User: The target is the tail assembly chaperone from Actinomycetes.

Target sequence: MTTTRKTPSTPQPAAAVDSDAHWAAKRERLLARARPKLRLTICDDPDVKQAVSVAQYNEKQARLLADRAPDDAAAQATLRAAETELADAQAALDAASIVLSFQALDRKTYRALLAAHRPTDEQADEGYDFNVDTLGPIMIAASSLDGITEEDATTFLDTWSDSEAQALLNTAFRVQREERMDLGKG

Starting minibinder: SLEFAFNYLGGEEEVFEKAYEEFEEDRKEKGLPSPEELSEDELEYRFLMFVLEKYKDYPYVFVEPV

Folding the sequences together gives this model.
């Protein structure tokens, strides 16, 4: 058995090797982190929406009372009932809702899109840093986790109510500013 | 905390602010107690009930982090 390995001139200190391994592991964890996500939840059933809001309020009130009276069996039973009603209302909301999910683009891709879609003078006067008319459908499609195409996005923006279309646009752009530490929020 | 009404309105600050202005106008028209005269819980309840009635048909629930 033959080895072709030459003897190193200077052995590497064990502490330096350990430090490099710690950094390499930490670097992999940093690179593996998922970029931020947002969900847009659409529910057209007002009874289901109202039930969730009422159940959330009632659960909060029941919890406050139960926390102040840990030995009061009636207060504890009321809290458990409120928790069940909230779980049921939430399940009904989930069943009646359409969810659209969006994920932030990497910074390089996001910045390239902004640079390619400069605002008109009128849009800049309104405070836009980009041309929302041309970039809107592109940003929706690029950040969609549901496979929304640019053609789909244009159709939704053209046919939904103004408030719904604006919510769709806002979600796609807002996710680009969502940070785990909120560093980019102005 | 007015979080329940805020979440019902889709987490949209402009819609929330408009709803609160409408709530204040409705309160003044009806001669109801000012917000400073109410406990935090009473204010939260009254505003939530106002929003549930006036914004009953609001088409979406909320946008949230995942």
């Amino acid at each position: 058995m033959t080895t072709t390995r030459k003897t190193p001139s200077t052995p590497q200190p064990a502490a330096a090797v350990d430090s490099d391994a710690h950094w390499a592991a930490k670097r992999e964890r940093l690179l593996a982190r998922a970029r931020p996500k947002l969900r847009l939840t659409i529910c057209d059933d007002p009874d289901v929406k109202q039930a969730v809001s009422v159940a959330q309020y009632n659960e909060k009130q029941a919890r406050l009372l139960a926390d102040r009276a840990p030995d009061d069996a009636a207060a504890q039973a009321t809290l458990r009932a409120a928790e069940t009603e909230l779980a049921d209302a939430q399940a009904a909301l989930d069943a009646a809702s359409i969810v659209l999910s969006f994920q932030a683009l990497d910074r390089k891709t996001y910045r390239a899109l902004l640079a390619a879609h400069r605002p008109t003078d009128e849009q800049a006067d309104e405070g836009y840093d980009f041309n929302v008319d041309t970039l809107g459908p592109i940003m929706i499609a690029a950040s969609s986790l549901d496979g929304i195409t640019e053609e789909d996005a244009t159709t939704f923006l053209d046919t939904w109510s103004d408030s719904e279309a604006q919510a769709l646009l806002n979600t796609a752009f807002r996710v680009q500013r969502e940070e785990r530490m909120d560093l980019g929020k102005g | 905390s007015l979080e329940f009404a805020f979440n019902y309105l889709g987490g949209e600050e402009e819609v929330f602010e408009k709803a609160y202005e409408e709530f204040e106008e409705d309160r003044k028209e009806k001669g109801l107690p000012s917000p400073e005269e109410l406990s935090e819980d009473e204010l939260e309840y009254r505003f939530l009930m106002f929003v549930l009635e006036k914004y009953k048909d609001y088409p979406y629930v909320f946008v949230e982090p995942v």

Model: All structures and effects on binding here are computed estimates, untested by experiment.

User: Is the first trial, V to A at binder position 61, beneficial, detrimental or neutral?

Model: Neutral, by prediction. In the binder's strand, V61 makes a backbone hydrogen bond with target T41, whereas A61 only grazes the target. The working design keeps V61, since only predicted improvements carry forward.

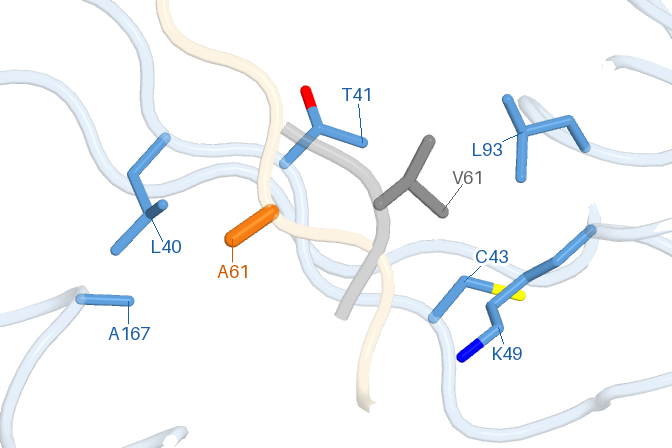
V to A at position 61 near target L40 and T41, with the old side chain gray, the new orange and target residues blue. In every panel, a dashed line is a polar contact in that particular model; the text counts only contacts that most of the models share.

User: My colleague thinks K to V at position 56 binds more poorly. Is that true?

Model: Yes, the predictions agree. The variant has no reliable placement on the target. Loop residue K56 only brushes target P46 and Q50, so its contacts don't explain this.

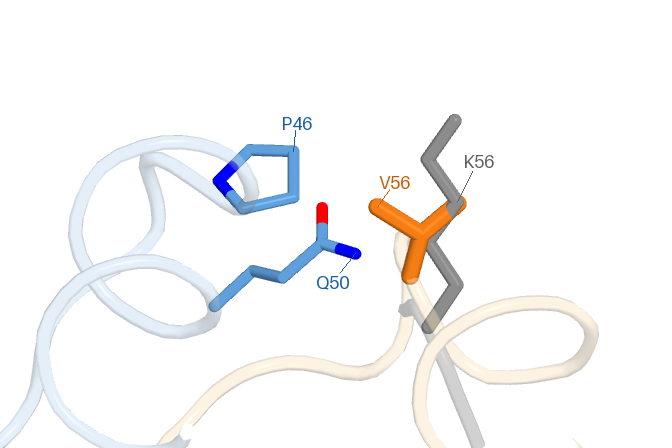
K to V at position 56, near target P46 and Q50.

User: Do L to A at position 48 and E to A at 64 weaken or strengthen association?

Model: They are predicted to weaken it, leaving the binding mode uncertain. Helical L48 packs against target Y57, and strand residue E64 forms a salt bridge with target R39. Alanine may be too short at either site.

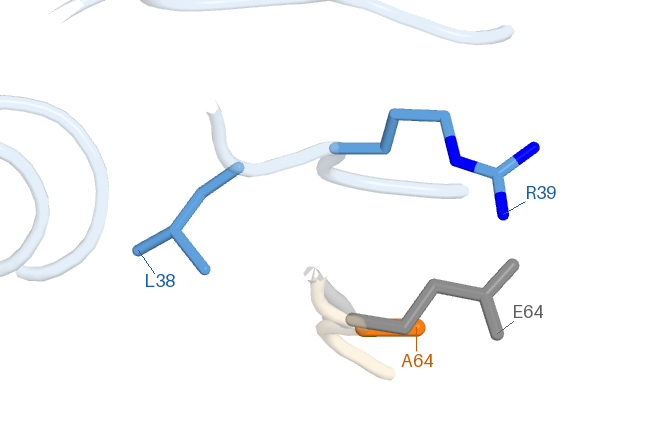
E to A at position 64, near target L38 and R39.

User: How would you label K to F at position 56 with Y to E at 58?

Model: Detrimental in the model, with no dependable pose. Loop residue Y58 normally hydrogen-bonds with target K49 through backbone, but either substitution could be responsible.

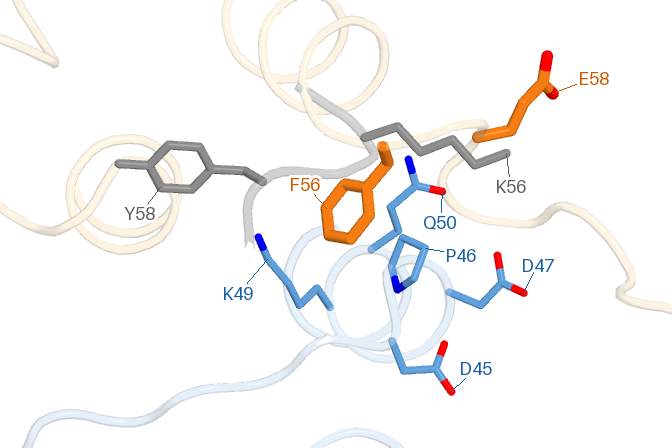
Substitutions K to F at 56 and Y to E at 58, overlaid on the earlier pose near target P46 and K49.

User: Does L to K at position 52 with K to V at 56 bind more poorly?

Model: Yes, predictably so in the computed ranking, and its placement is unclear. Helical L52 packs and hydrogen-bonds with target Q50, but V56 is already unfavorable alone, so the lysine's effect is unknown.

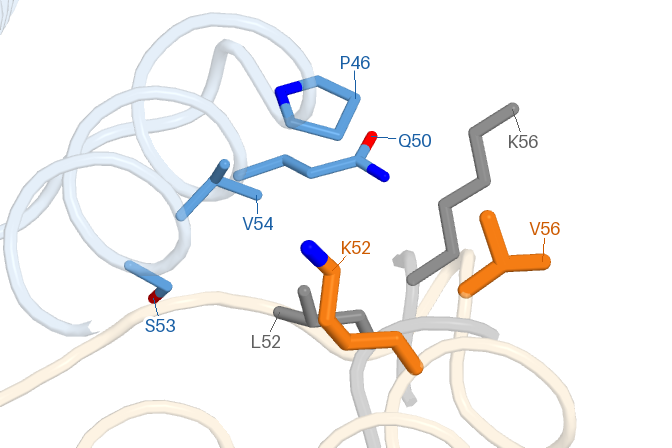
L to K at 52 and K to V at 56, near target P46 and Q50.

User: Do Y to F at position 60 and F to K at 62 weaken or strengthen binding?

Model: They are predicted to strengthen it greatly, and both join the working design. In the strand, Y60 only skims the target, while F60 nestles against target L40, I42, W160, E164 and A167. Losing the hydroxyl plausibly suits this largely nonpolar patch, though the substitutions aren't separated. K62 retains the backbone bond and packing with target T41.

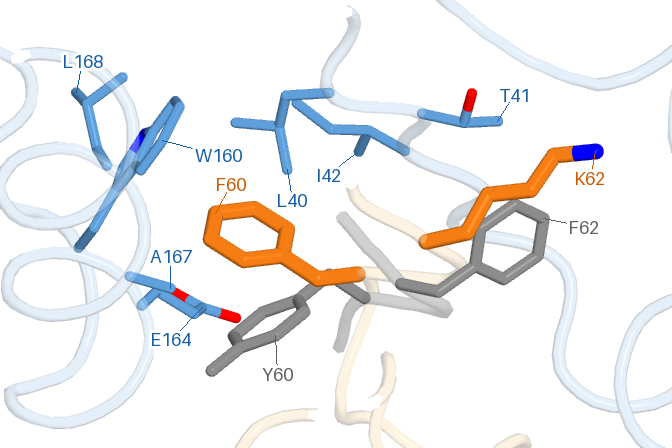
Y to F at 60 and F to K at 62, near target L40, I42 and W160.

User: Which label fits F to Y at position 4, Y to R at 58 and K to E at 62?

Model: Strongly detrimental, by prediction, with no trustworthy pose. F4, in the first helix, normally lies against target Q56, Y57 and K60, while Y58 meets target K49 and S163. No single substitution can be blamed.

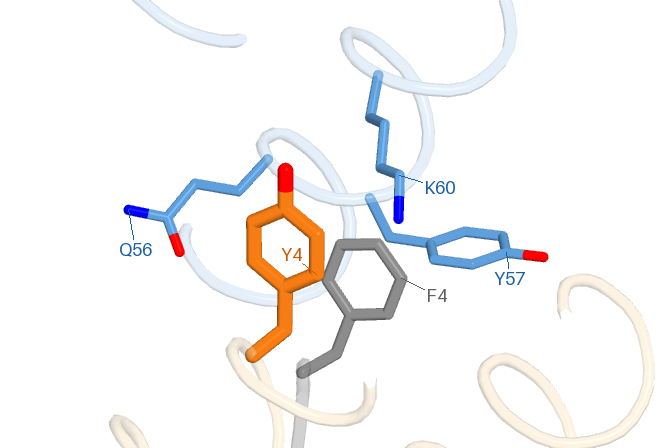
F to Y at position 4, near target Q56, Y57 and K60.

User: My colleague expects poorer binding from E to W at position 44, Y to Q at 58 and V to M at 61. Do you?

Model: Yes, far poorer in the model, and no clear arrangement emerges. Tryptophan cannot supply helical E44's salt bridge with target K60, and methionine may fit poorly where V61 meets target T41, C43, K49 and L93.

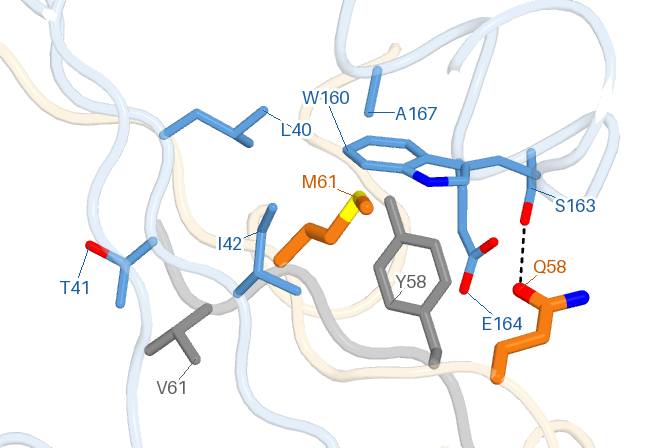
V to M at 61 and Y to Q at 58, near target T41, I42 and W160.

User: Do E to L at position 44 and K to S at 62 weaken or strengthen association?

Model: They weaken the predicted association. L44 loses the contacts with target Y57 and K60. Small S62 keeps the backbone bond to target T41 but not the packing. Either loss could matter.

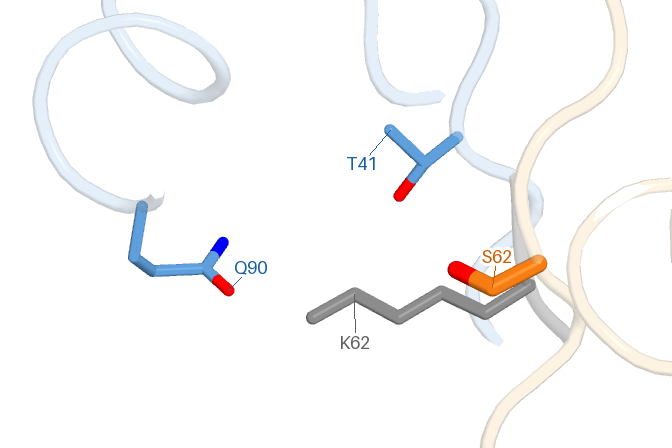
K to S at position 62, near target T41 and Q90.

User: Is E to W at position 12 beneficial, detrimental or neutral?

Model: Detrimental, as computed. Loop residue E12 just reaches target N170, while W12 packs against target A167 and N170. Despite the added contact, a bulky ring may suit this partly polar spot poorly.

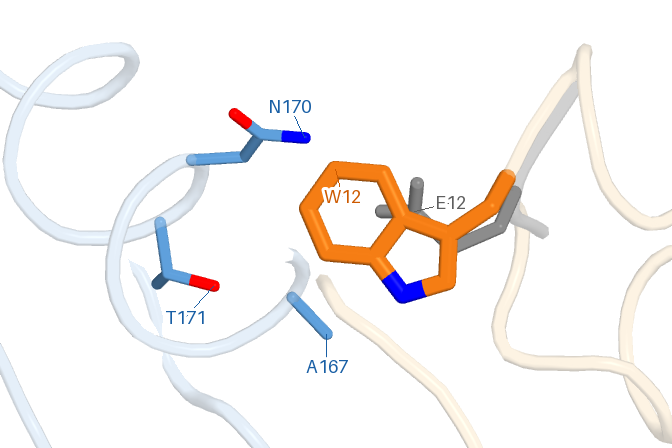
E to W at position 12, near target A167 and N170.

User: Is my colleague right that E to Q at position 64 binds more poorly?

Model: No, it is predicted to bind more strongly, and the working design takes Q64. Glutamine keeps the backbone bond and packing with target R39 but gives up the salt bridge, and binder V61 loses some packing. These contacts don't explain the gain.

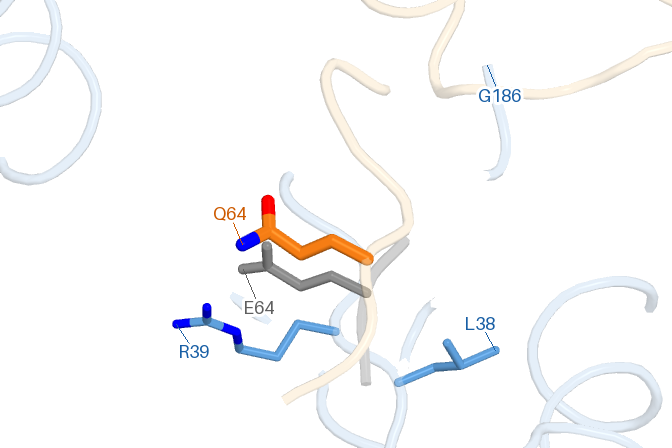
E to Q at position 64, near target L38 and R39.

User: Do R to E at position 46, V to R at 63 and Q to E at 64 weaken or strengthen binding?

Model: They greatly strengthen predicted binding, and all carry forward. Helical position 46 makes no lasting contact either way. Strand residue R63 packs on target T171, which V63 only grazes, but lies near like-charged target R174. E64 keeps just the backbone bond to target R39. Binder Y8 and F60 gain hydrogen bonds to target K49, while K62 loses its bond to target T41. The credit can't be divided.

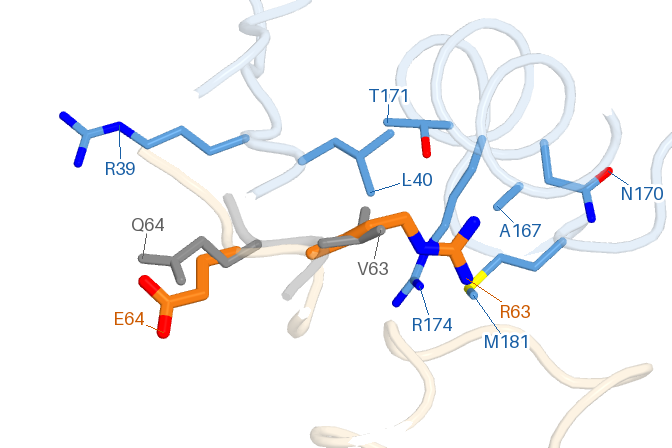
V to R at 63 and Q to E at 64, near target R39, T171 and R174.

User: How would you label E to F at position 3, F to Q at 60 and P to A at 65?

Model: Very detrimental in the model, with the pose unresolved. Helical E3 hardly reaches target K60, but F60 occupies the nonpolar patch and strand residue P65 rests on target L38, so lost packing may contribute.

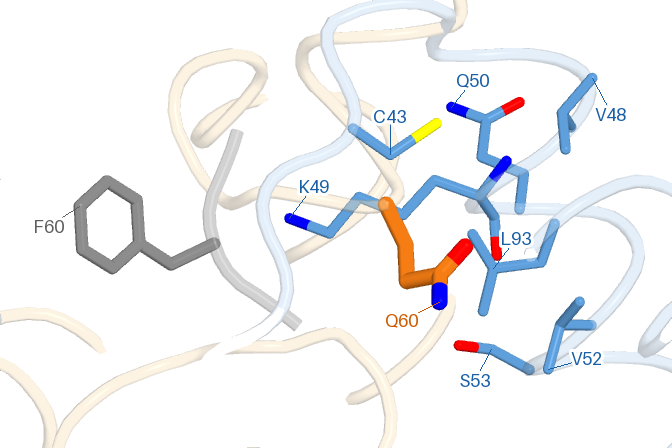
F to Q at position 60, overlaid on the earlier pose near target C43 and K49.

User: Does F to Q at position 60 alone bind more poorly?

Model: Yes, much more poorly, by prediction. Q60 makes a backbone bond with target T41 but abandons the patch around target I42 and W160, and binder Y8 and L52 lose hydrogen bonds. This suggests the nonpolar ring anchors the interface.

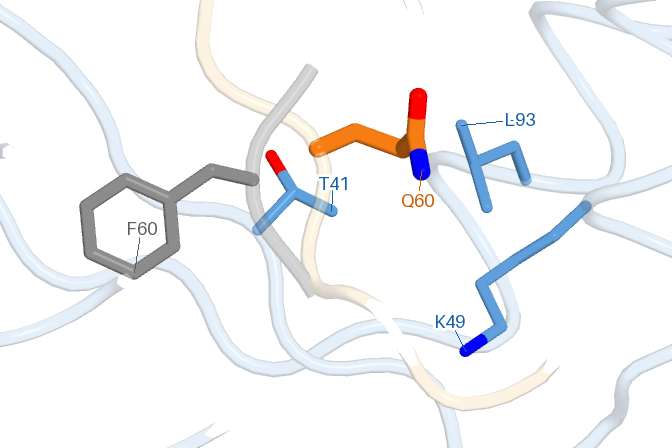
F to Q at position 60, with the old binder overlaid on the new pose near target T41, K49 and L93.

User: Do Y to F at position 8, P to S at 59 and K to F at 62 weaken or strengthen association?

Model: They are predicted to weaken it sharply. Helical F8 keeps target K49 but loses Q50. In the loop, S59 hydrogen-bonds to target D44 but lacks proline's packing on target I42, D44 and E164. Position 62 stays peripheral. The packing losses may add up.

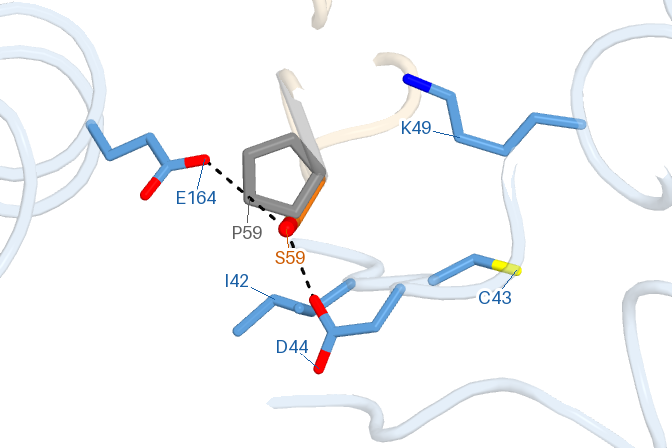
P to S at position 59, near target I42, D44 and E164.

User: Which label fits L to M at position 48 with V to I at 61?

Model: Strongly detrimental, as computed, with no convincing pose. Both are conservative, so perhaps shape matters where L48 meets target Y57 or V61 meets target T41, K49 and L93.

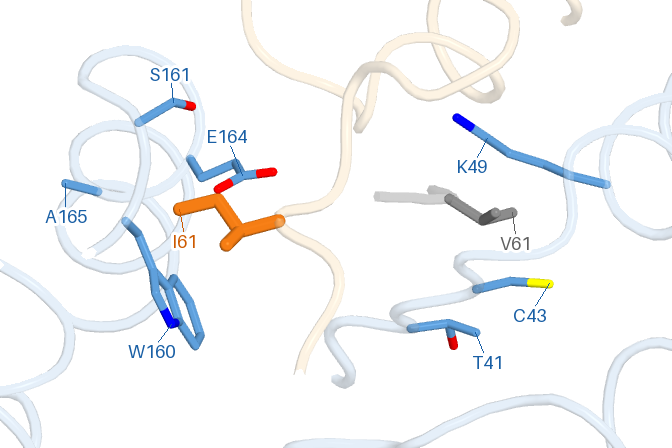
V to I at position 61, overlaid on the earlier pose near target T41 and K49.

User: My colleague suspects L to A at position 52, K to E at 54 and F to Y at 60 bind more poorly. Do they?

Model: Yes, the predicted drop is large. A52 still touches target Q50 but loses the hydrogen bond, and helical position 54 stays out of steady contact. Y60 leaves the nonpolar patch for target C43, K49 and L93, possibly because of its hydroxyl, though that substitution isn't isolated.

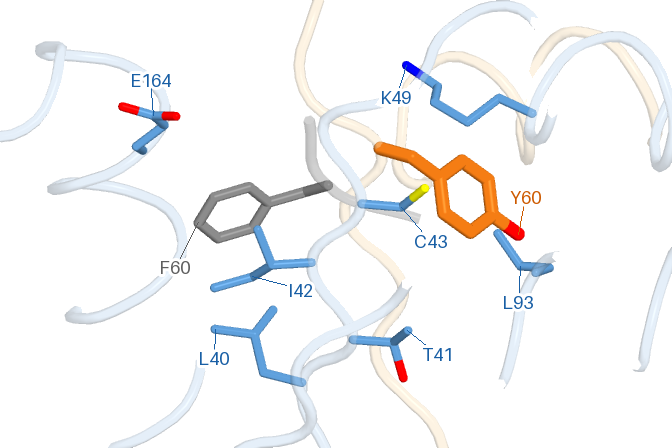
F to Y at position 60, near target I42, C43 and K49.

User: Does P to Y at position 59 weaken or strengthen binding?

Model: It weakens predicted binding. Y59 keeps contact with target C43, D44 and E164 but loses I42, and binder E12 loses a hydrogen bond to target N170. New contacts from binder V61 and K62 apparently don't compensate.

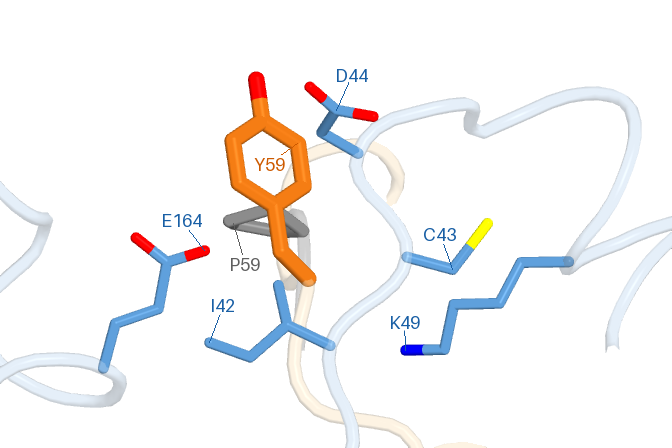
P to Y at position 59, near target I42, D44 and E164.

User: Which design is best overall, and what does this target want?

Model: The best carries E46, F60, K62 and R63, with E64 restored. It has a confidently modeled interface and is predicted to bind far better than the start.

Final sequence: SLEFAFNYLGGEEEVFEKAYEEFEEDRKEKGLPSPEELSEDELEYEFLMFVLEKYKDYPFVKREPV

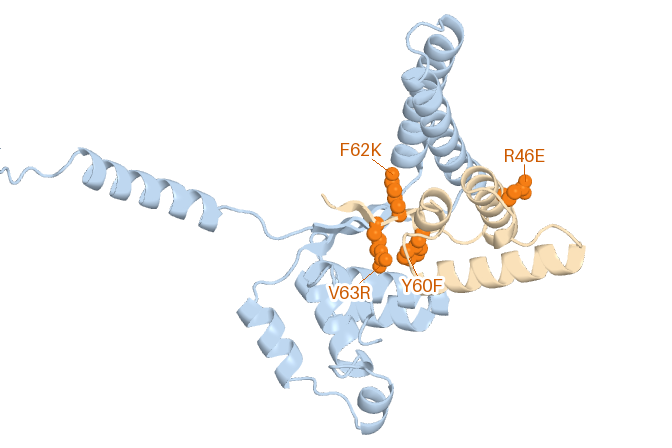
The final complex, with the target pale blue, the binder pale orange and side chains that differ from the start as orange spheres.

The predictions favor a binder strand that pairs with target K37, R39 and T41 through the backbones of V66, E64 and V61. They favor a nonpolar ring, F60, against target L40, I42 and W160, flanked by compact P59 and V61. A salt bridge from position 64 appears dispensable, and R63 is accommodated beside target T171.

On the target's helical face, the favored design sets binder F4, E44, Y45 and L48 against target Y57, and binder Y8 and L52 against target Q50, though these are probed only in combination or not at all.

The predictions argue against Q at binder position 60, Y at 59, V at 56 and W at 12. Less certainly, they disfavor Y at 60, larger residues at 61 and replacing Y58.